# Fitting a minibinder to tRNA(adenine(34)) deaminase

How does a small protein grip a surface rich in charged side chains, amides and exposed backbone? Water already serves such groups well, so a binder has to compensate them for the water it displaces. That is the problem at this site on our target, tRNA(adenine(34)) deaminase, where helices, strands and a loop come together.

Here is the target: MDSFMAAAIAEARQGLSEGGIPIGSVLVKDGKIIGRGHNKRVQDNDPVTHAEIDCLRNAGRIGKYDDTVLYSTLMPCYLCAGAVVQFGIKKVIAGESTTFAGAREFMESHGVETIDLNLDECKQLMRDFIAQKPRLWNEDIGK

And here is our starting binder, 64 residues forming two helices: VKARQKRILRARIARLRRRINALQRERRSLYYDGPNKREIDRIYDEINRLSDRAAALYMRLDAL

Structure prediction before any mutation:
Amino acid sequence: MDSFMAAAIAEARQGLSEGGIPIGSVLVKDGKIIGRGHNKRVQDNDPVTHAEIDCLRNAGRIGKYDDTVLYSTLMPCYLCAGAVVQFGIKKVIAGESTTFAGAREFMESHGVETIDLNLDECKQLMRDFIAQKPRLWNEDIGK
Amino acid sequence: VKARQKRILRARIARLRRRINALQRERRSLYYDGPNKREIDRIYDEINRLSDRAAALYMRLDAL
């Protein structure tokens, strides 16, 4: 398993331990993690702080994103995909997209390379969470 | 014994999280510009080191 995806999974598990939705992200530049985060809907009472948004905020102002790779344990939704496209991030690596198809086609239509690793660990993490807290998951996806 | 060990691990993880959050706030206060680049790199090196340590402790907690 890619060490950067392993770090994103660790962020997801840390979020789960806090009572939150177990989705994690890292932002990589020049082989180094320069931002990391996890879904903070529950922890911060903040409906827009998905893992990718938390990660990008924690990366701080870096100027240019075209040489970065965003890793997320789940395929980014339209909210986060908007940030990817807006900032000019050219590559996204998702842990899985079975639980949530996300905005893959939107990102690709704007020139973003997307890779779906289809990892059993990422899928299982979400399946277990949704089985325990289906309403919290539905809230996060607008249902 | 396990309950006490879980409490100790949770307390250690919580301390690491507080340090990580403080470093992330410090990072966000700095604009990435020539003078700040080395300081930002040092902050993120420490964040990543502490995050790896917290992940290892969480794995031990989860195994109990």
């Amino acid at each position: 398993m890619d060490s950067f995806m392993a770090a994103a999974i660790a962020e997801a598990r840390q979020g789960l331990s806090e009572g939150g939705i177990p989705i994690g992200s890292v932002l990589v530049k020049d082989g180094k993690i320069i931002g990391r985060g996890h879904n903070k809907r529950v922890q911060d009472n903040d409906p827009v702080t998905h893992a990718e948004i938390d990660c990008l905020r924690n990366a701080g102002r870096i100027g240019k994103y075209d040489d970065t790779v965003l890793y997320s344990t789940l395929m980014p939704c339209y909210l986060c995909a908007g940030a990817v496209v807006q900032f000019g991030i050219k590559k996204v690596i998702a842990g899985e997209s079975t639980t949530f198809a996300g905005a893959r086609e939107f990102m690709e239509s704007h020139g973003v390379e997307t890779i779906d690793l289809n990892l059993d660990e990422c899928k299982q993490l979400m399946r277990d969470f949704i089985a325990q807290k289906p309403r919290l998951w539905n809230e996060d996806i607008g249902k | 014994v396990k309950a006490r060990q879980k409490r100790i691990l949770r307390a250690r993880i919580a301390r690491l999280r507080r340090r990580i959050n403080a470093l992330q706030r410090e990072r966000r206060s700095l604009y990435y510009d020539g003078p700040n680049k080395r300081e930002i790199d040092r902050i993120y090196d420490e964040i990543n080191r502490l995050s790896d340590r917290a992940a290892a402790l969480y794995m031990r907690l989860d195994a109990l």

Every structure and change in binding I describe is a computational prediction, not an experimental observation. Each step mutates the best binder so far, which I call the incumbent, and is judged against it.

## The target's loop and its flanks

We begin with Tyr31→Pro, in the loop between the binder's helices. Carrying it, the binder is greatly improved in predicted binding relative to the start. Tyr31 rests against the target's Arg61, whereas proline has no lasting partner, so look at the neighbours. The binder's Tyr32 trades a backbone hydrogen bond with target Arg61 for packing against Arg61 and Gly63. Its Tyr44 leaves target Gly35 and gains a hydrogen bond to the backbone of Ala59, and its Arg28 no longer holds a like charge close to target Arg57. Proline restricts the backbone, and I infer that it reseats the loop. This variant becomes the incumbent.

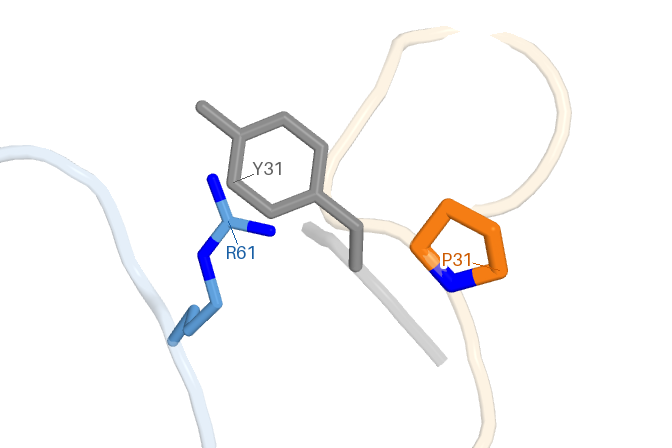
Tyr31→Pro beside target Arg61, with the old side chain in gray, the new one in orange and the target in blue. In every panel, a dashed line is a polar contact in that particular model; the text goes by what most predictions agree on, which may be fewer bonds.

Next comes Arg17→Thr/Arg28→Ser, both in the first helix. The way I read the prediction, this pair is a large loss for binding. Arg17 forms a salt bridge with target Glu11 and lies against Gln14, while threonine only grazes Gln14. Arg28 leans on target Arg57 and hydrogen-bonds to Asn58, while serine holds neither. The short side chains apparently lack the reach, though we cannot divide the blame. Both arginines stay.

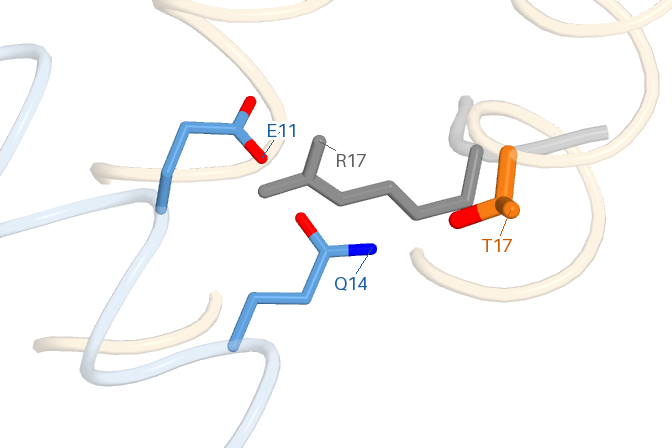
Arg17→Thr, with target Glu11 and Gln14.

Carrying Tyr44→Ile, in the second helix, the design is predicted to be about as strong a binder as the incumbent. Tyrosine sits against target Ile34 and Ala59 and bonds to the latter's backbone; isoleucine sits against Ile34 and Lys32. Elsewhere, binder Gln24 gains a hydrogen bond to the backbone of target Arg36, and binder Arg28 settles against target Asn58. In exchange, binder Asp41 loses its salt bridge to target Lys32, and binder Asn48 its packing against target Ile33. These shifts may simply cancel, and we keep tyrosine.

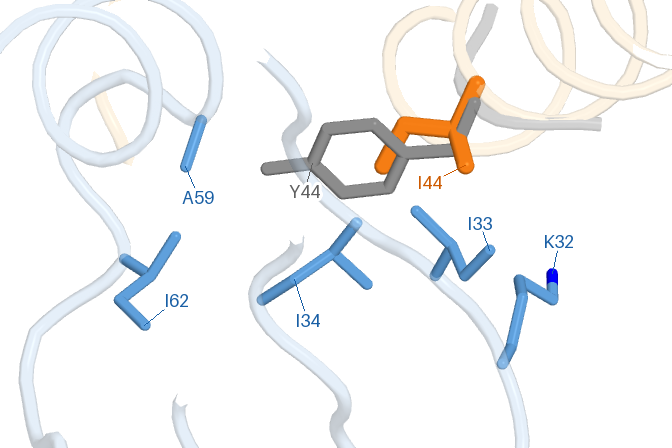
Tyr44→Ile among target Lys32, Ile33, Ile34, Ala59 and Ile62.

With Tyr32→Ile in its loop, the binder is modelled to bind much like the incumbent. Either side chain covers target Arg61, Ile62 and Gly63, although binder Tyr44 loses its packing against target Ala59. Nonpolar bulk seems sufficient here, with or without a ring. Tyr32 remains.

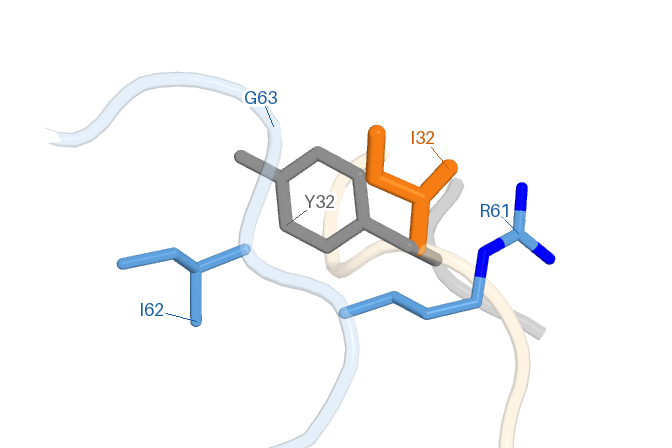
Tyr32→Ile alongside target Arg61, Ile62 and Gly63.

Now take Arg27→Asn, in the first helix. This variant's computed affinity sinks far below the incumbent's. Arginine hydrogen-bonds to the target backbone at Ala59 and Arg61 while lying along Ala59 and Gly60. Asparagine still finds backbone, at Asn58 and Ala59, but lacks that packing. Binder Tyr32 also lets go of target Gly63, and binder Tyr44 shifts its packing from target Ala59 to Lys32. Hydrogen bonds alone, it seems, cannot replace arginine's fit, so we keep it.

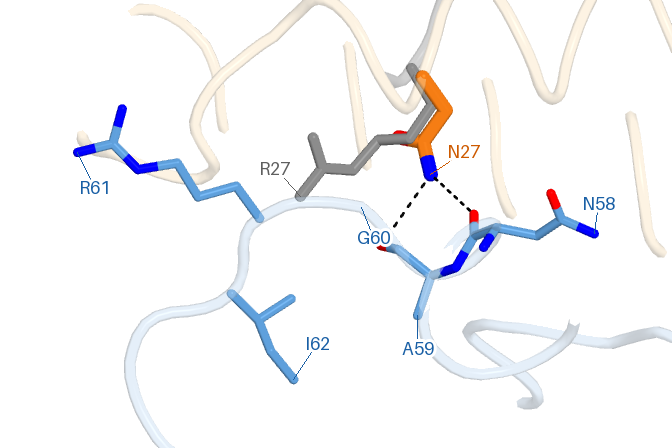
Arg27→Asn, with the target stretch from Asn58 to Ile62.

Carrying Ile13→Val, earlier in that helix, the binder is essentially unchanged in predicted binding. Both residues merely brush target Gln14, so trimming a carbon presumably costs little. The incumbent stands.

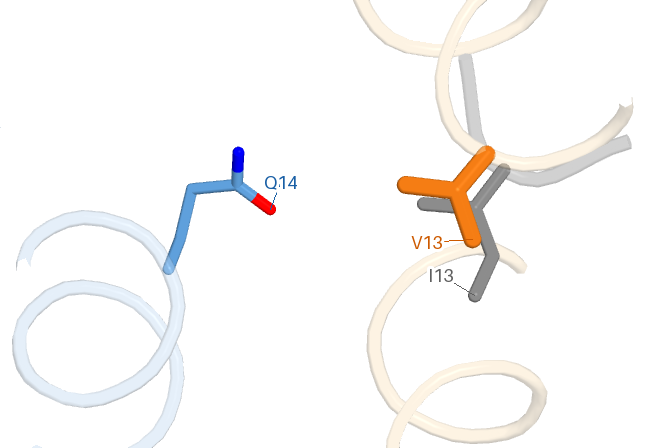
Ile13→Val near target Gln14.

What about Arg27→Lys? As I see the calculation, it is a large loss for binding. Lysine cannot be placed with confidence, so I have no new contacts to set against arginine's hold on target Ala59, Gly60 and Arg61. With asparagine also faring poorly, I suspect the site needs both length and the flat guanidinium group, with its several hydrogen-bond donors. Arg27 stays.

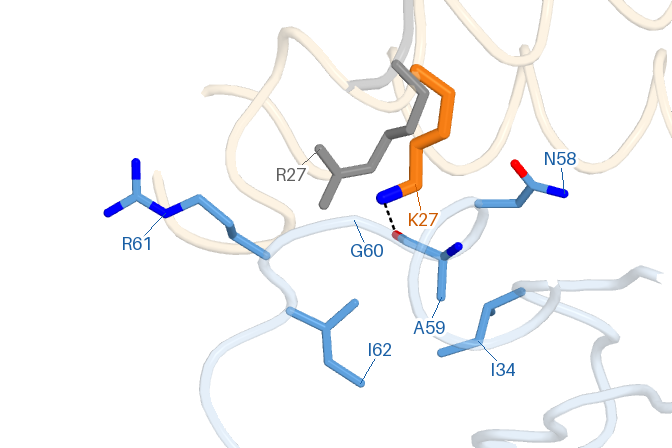
Arg27→Lys, with target Ile34 and Asn58 through Ile62.

Carrying Tyr44→Phe, the design is expected to be a much weaker binder than the incumbent. The ring still meets target Ile34, but without the hydroxyl, both the hydrogen bond and the packing at Ala59 disappear. Remember, though, that isoleucine gives those up too, at no clear cost. Perhaps isoleucine permits compensating contacts that phenylalanine does not. We retain tyrosine.

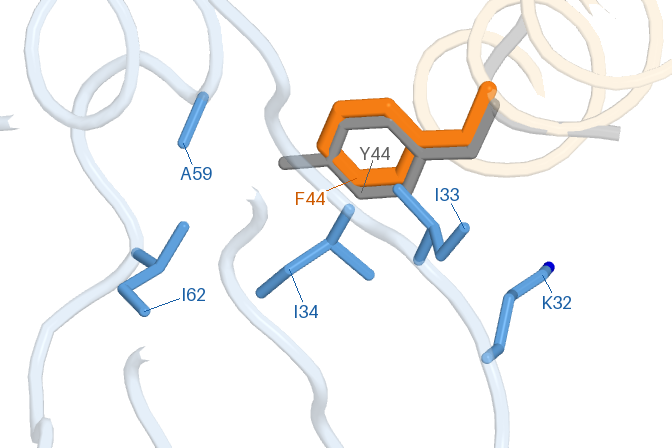
Tyr44→Phe among target Lys32, Ile33, Ile34, Ala59 and Ile62.

With Arg28→Glu, the binder is predicted to bind worse than the incumbent. You might expect a negative charge to suit target Arg57, yet glutamate scarcely reaches it or Asn58, giving up arginine's packing and hydrogen bond. Meanwhile binder Tyr32 loses target Gly63, and binder Tyr44 picks up target Lys32. Reach appears to matter more than charge pairing here, and Arg28 stays.

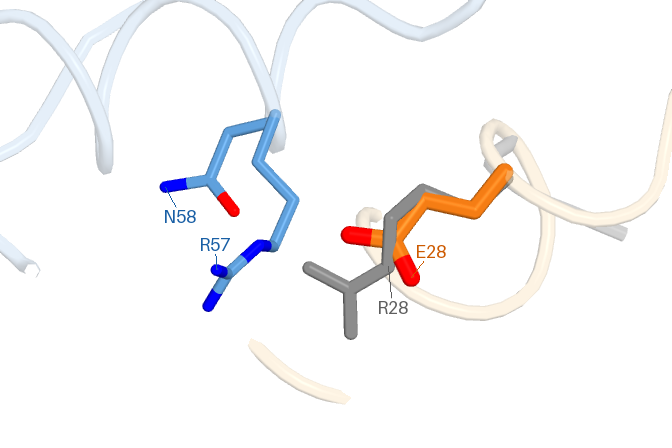
Arg28→Glu facing target Arg57 and Asn58.

## The second helix and the target's strands

The Asp45→Ala variant's modelled affinity falls below the incumbent's. Aspartate, on the second helix, forms a salt bridge with target Lys32, while alanine makes no persistent contact. Losing that charge pair is the likely cost, so aspartate remains.

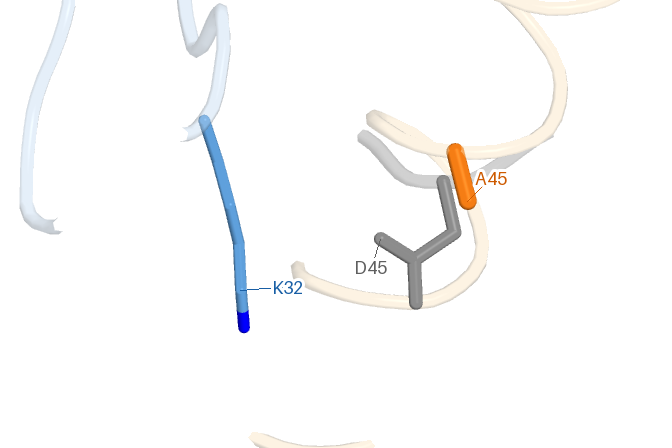
Asp45→Ala opposite target Lys32.

Carrying Asn48→Arg, a turn further along, the binder is severely impaired in predicted binding. Asparagine nestles against target Ile33 and hydrogen-bonds both to its backbone and to Arg36. Arginine's placement is uncertain, so I can only suggest that a long cation poorly replaces a compact amide, which both donates and accepts hydrogen bonds. We keep Asn48.

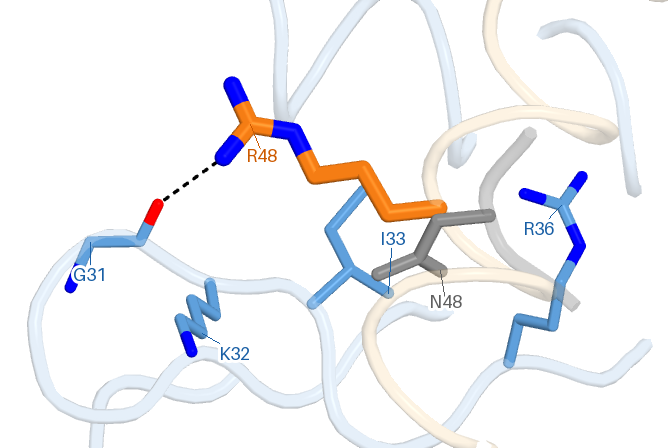
Asn48→Arg, with target Gly31, Lys32, Ile33 and Arg36.

To my eye, Lys37→Ala is a non-event for computed binding. Neither residue, early in the second helix, keeps in contact with the target, and the incumbent stands.

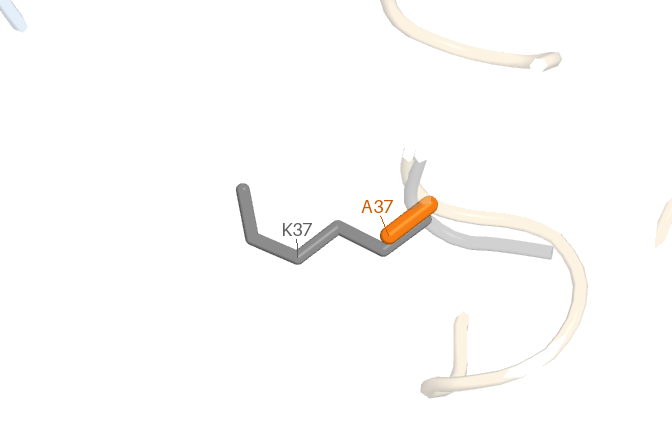
Lys37→Ala, with no target residue near enough to draw.

Carrying Ile47→Val, the design is probably no different a binder from the incumbent, going by the prediction. Both side chains only skim target Arg36 from the second helix, leaving little to lose. Isoleucine stays.

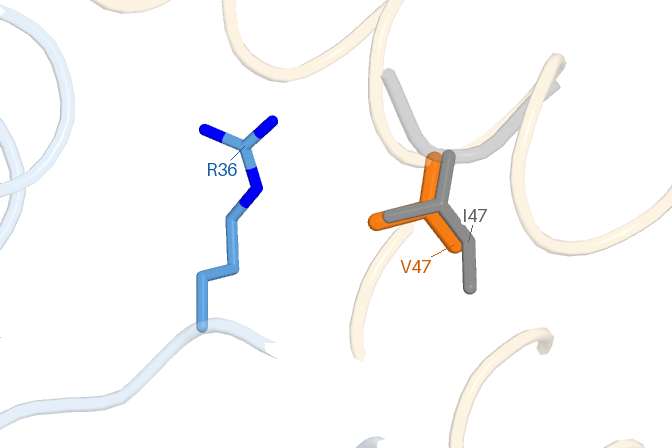
Ile47→Val near target Arg36.

With Val1→Ser/Ser51→Ala, the binder is computed to bind better than the incumbent. Position 1, at the chain's tip, has no stable target contact either way. In the second helix, Ala51 keeps serine's packing against target Arg36 but drops its hydrogen bond, while binder Gln24 gains one to target Asn58. Alanine favors helices, and serine's bond may barely repay the water it displaces, but neither mutation is tested alone. Both go forward in the new incumbent.

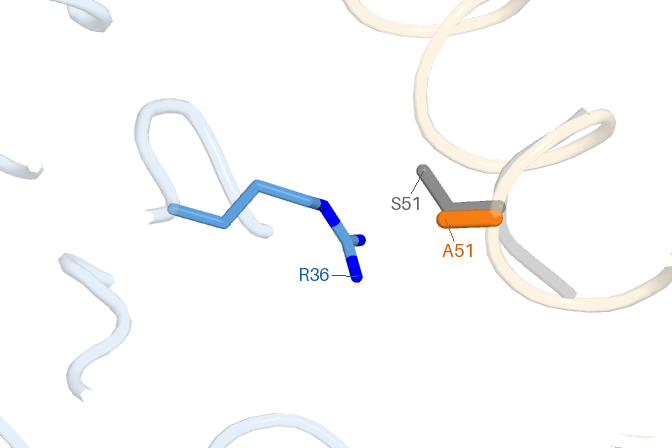
Ser51→Ala beside target Arg36.

## The edges of the interface

The Tyr58→Leu variant's predicted affinity rises above that incumbent's. Late in the second helix, tyrosine packs against target Gln14 and Ser17 and hydrogen-bonds to both. Leucine instead lies against Arg13 and Gln14 on the same target helix. My inference is that the hydrocarbon stems of these polar residues offer packing worth more than the lost bonds. Leucine is carried forward.

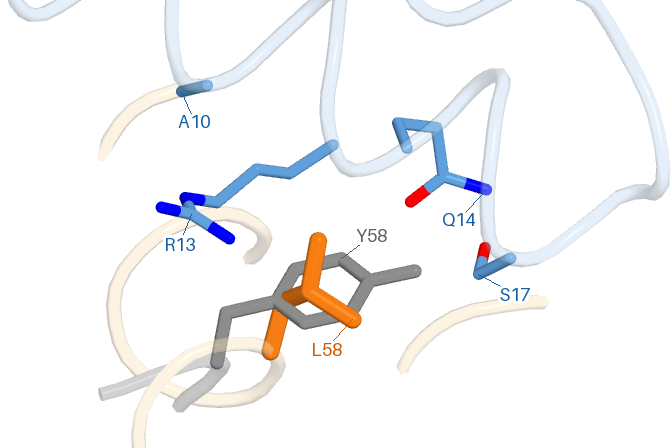
Tyr58→Leu, with target Ala10, Arg13, Gln14 and Ser17.

Carrying Leu30→Ile, the binder is about unchanged in modelled binding relative to the incumbent. Neither isomer steadily engages the target from this loop position, so leucine stays.

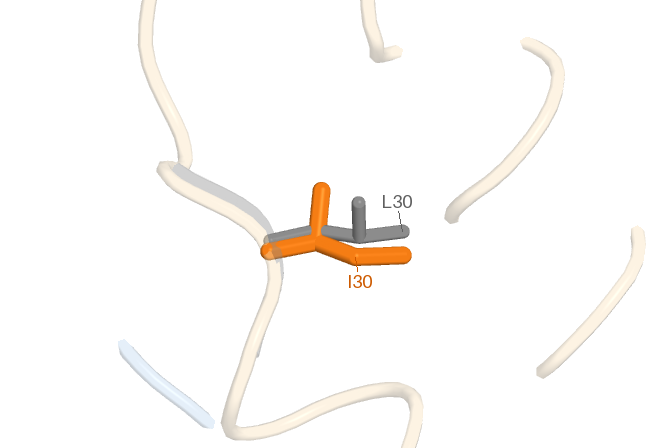
Leu30→Ile, with no target residue close enough to show.

## The whole interface

The best design overall carries Val1→Ser/Tyr31→Pro/Ser51→Ala/Tyr58→Leu. It is predicted to bind far better than the start, with a confidently modelled interface.

Its sequence is: SKARQKRILRARIARLRRRINALQRERRSLPYDGPNKREIDRIYDEINRLADRAAALLMRLDAL

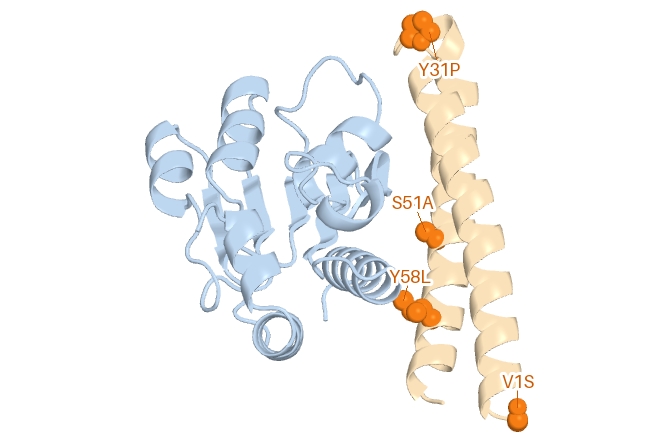
The final complex, with the target in pale blue, the binder in pale orange and side chains that differ from the start as orange spheres.

So what does this target want? On the binder's first helix, the predictions favor arginine at 27 to grip the target's loop backbone, and at 28 to reach target Arg57 and Asn58. Binder Arg17 and Gln24 add polar contacts, though neither is tested alone. In the binder's loop, they favor proline at 31 beside a bulky residue at 32.

On the second helix, they favor aspartate at 45 for target Lys32, a compact amide at 48, leucine at 58, and tyrosine at 44, where isoleucine is tolerated. Alanine at 51 is supported only together with serine at 1. The substitutions tried at 13, 30, 37 and 47 make little difference.

They argue against lysine or asparagine at 27, glutamate at 28, shortening 17 and 28 together, phenylalanine at 44, alanine at 45 and arginine at 48. Across this polar site, they favor side chains whose length and shape fit, over those that merely offer a charge or a hydrogen bond.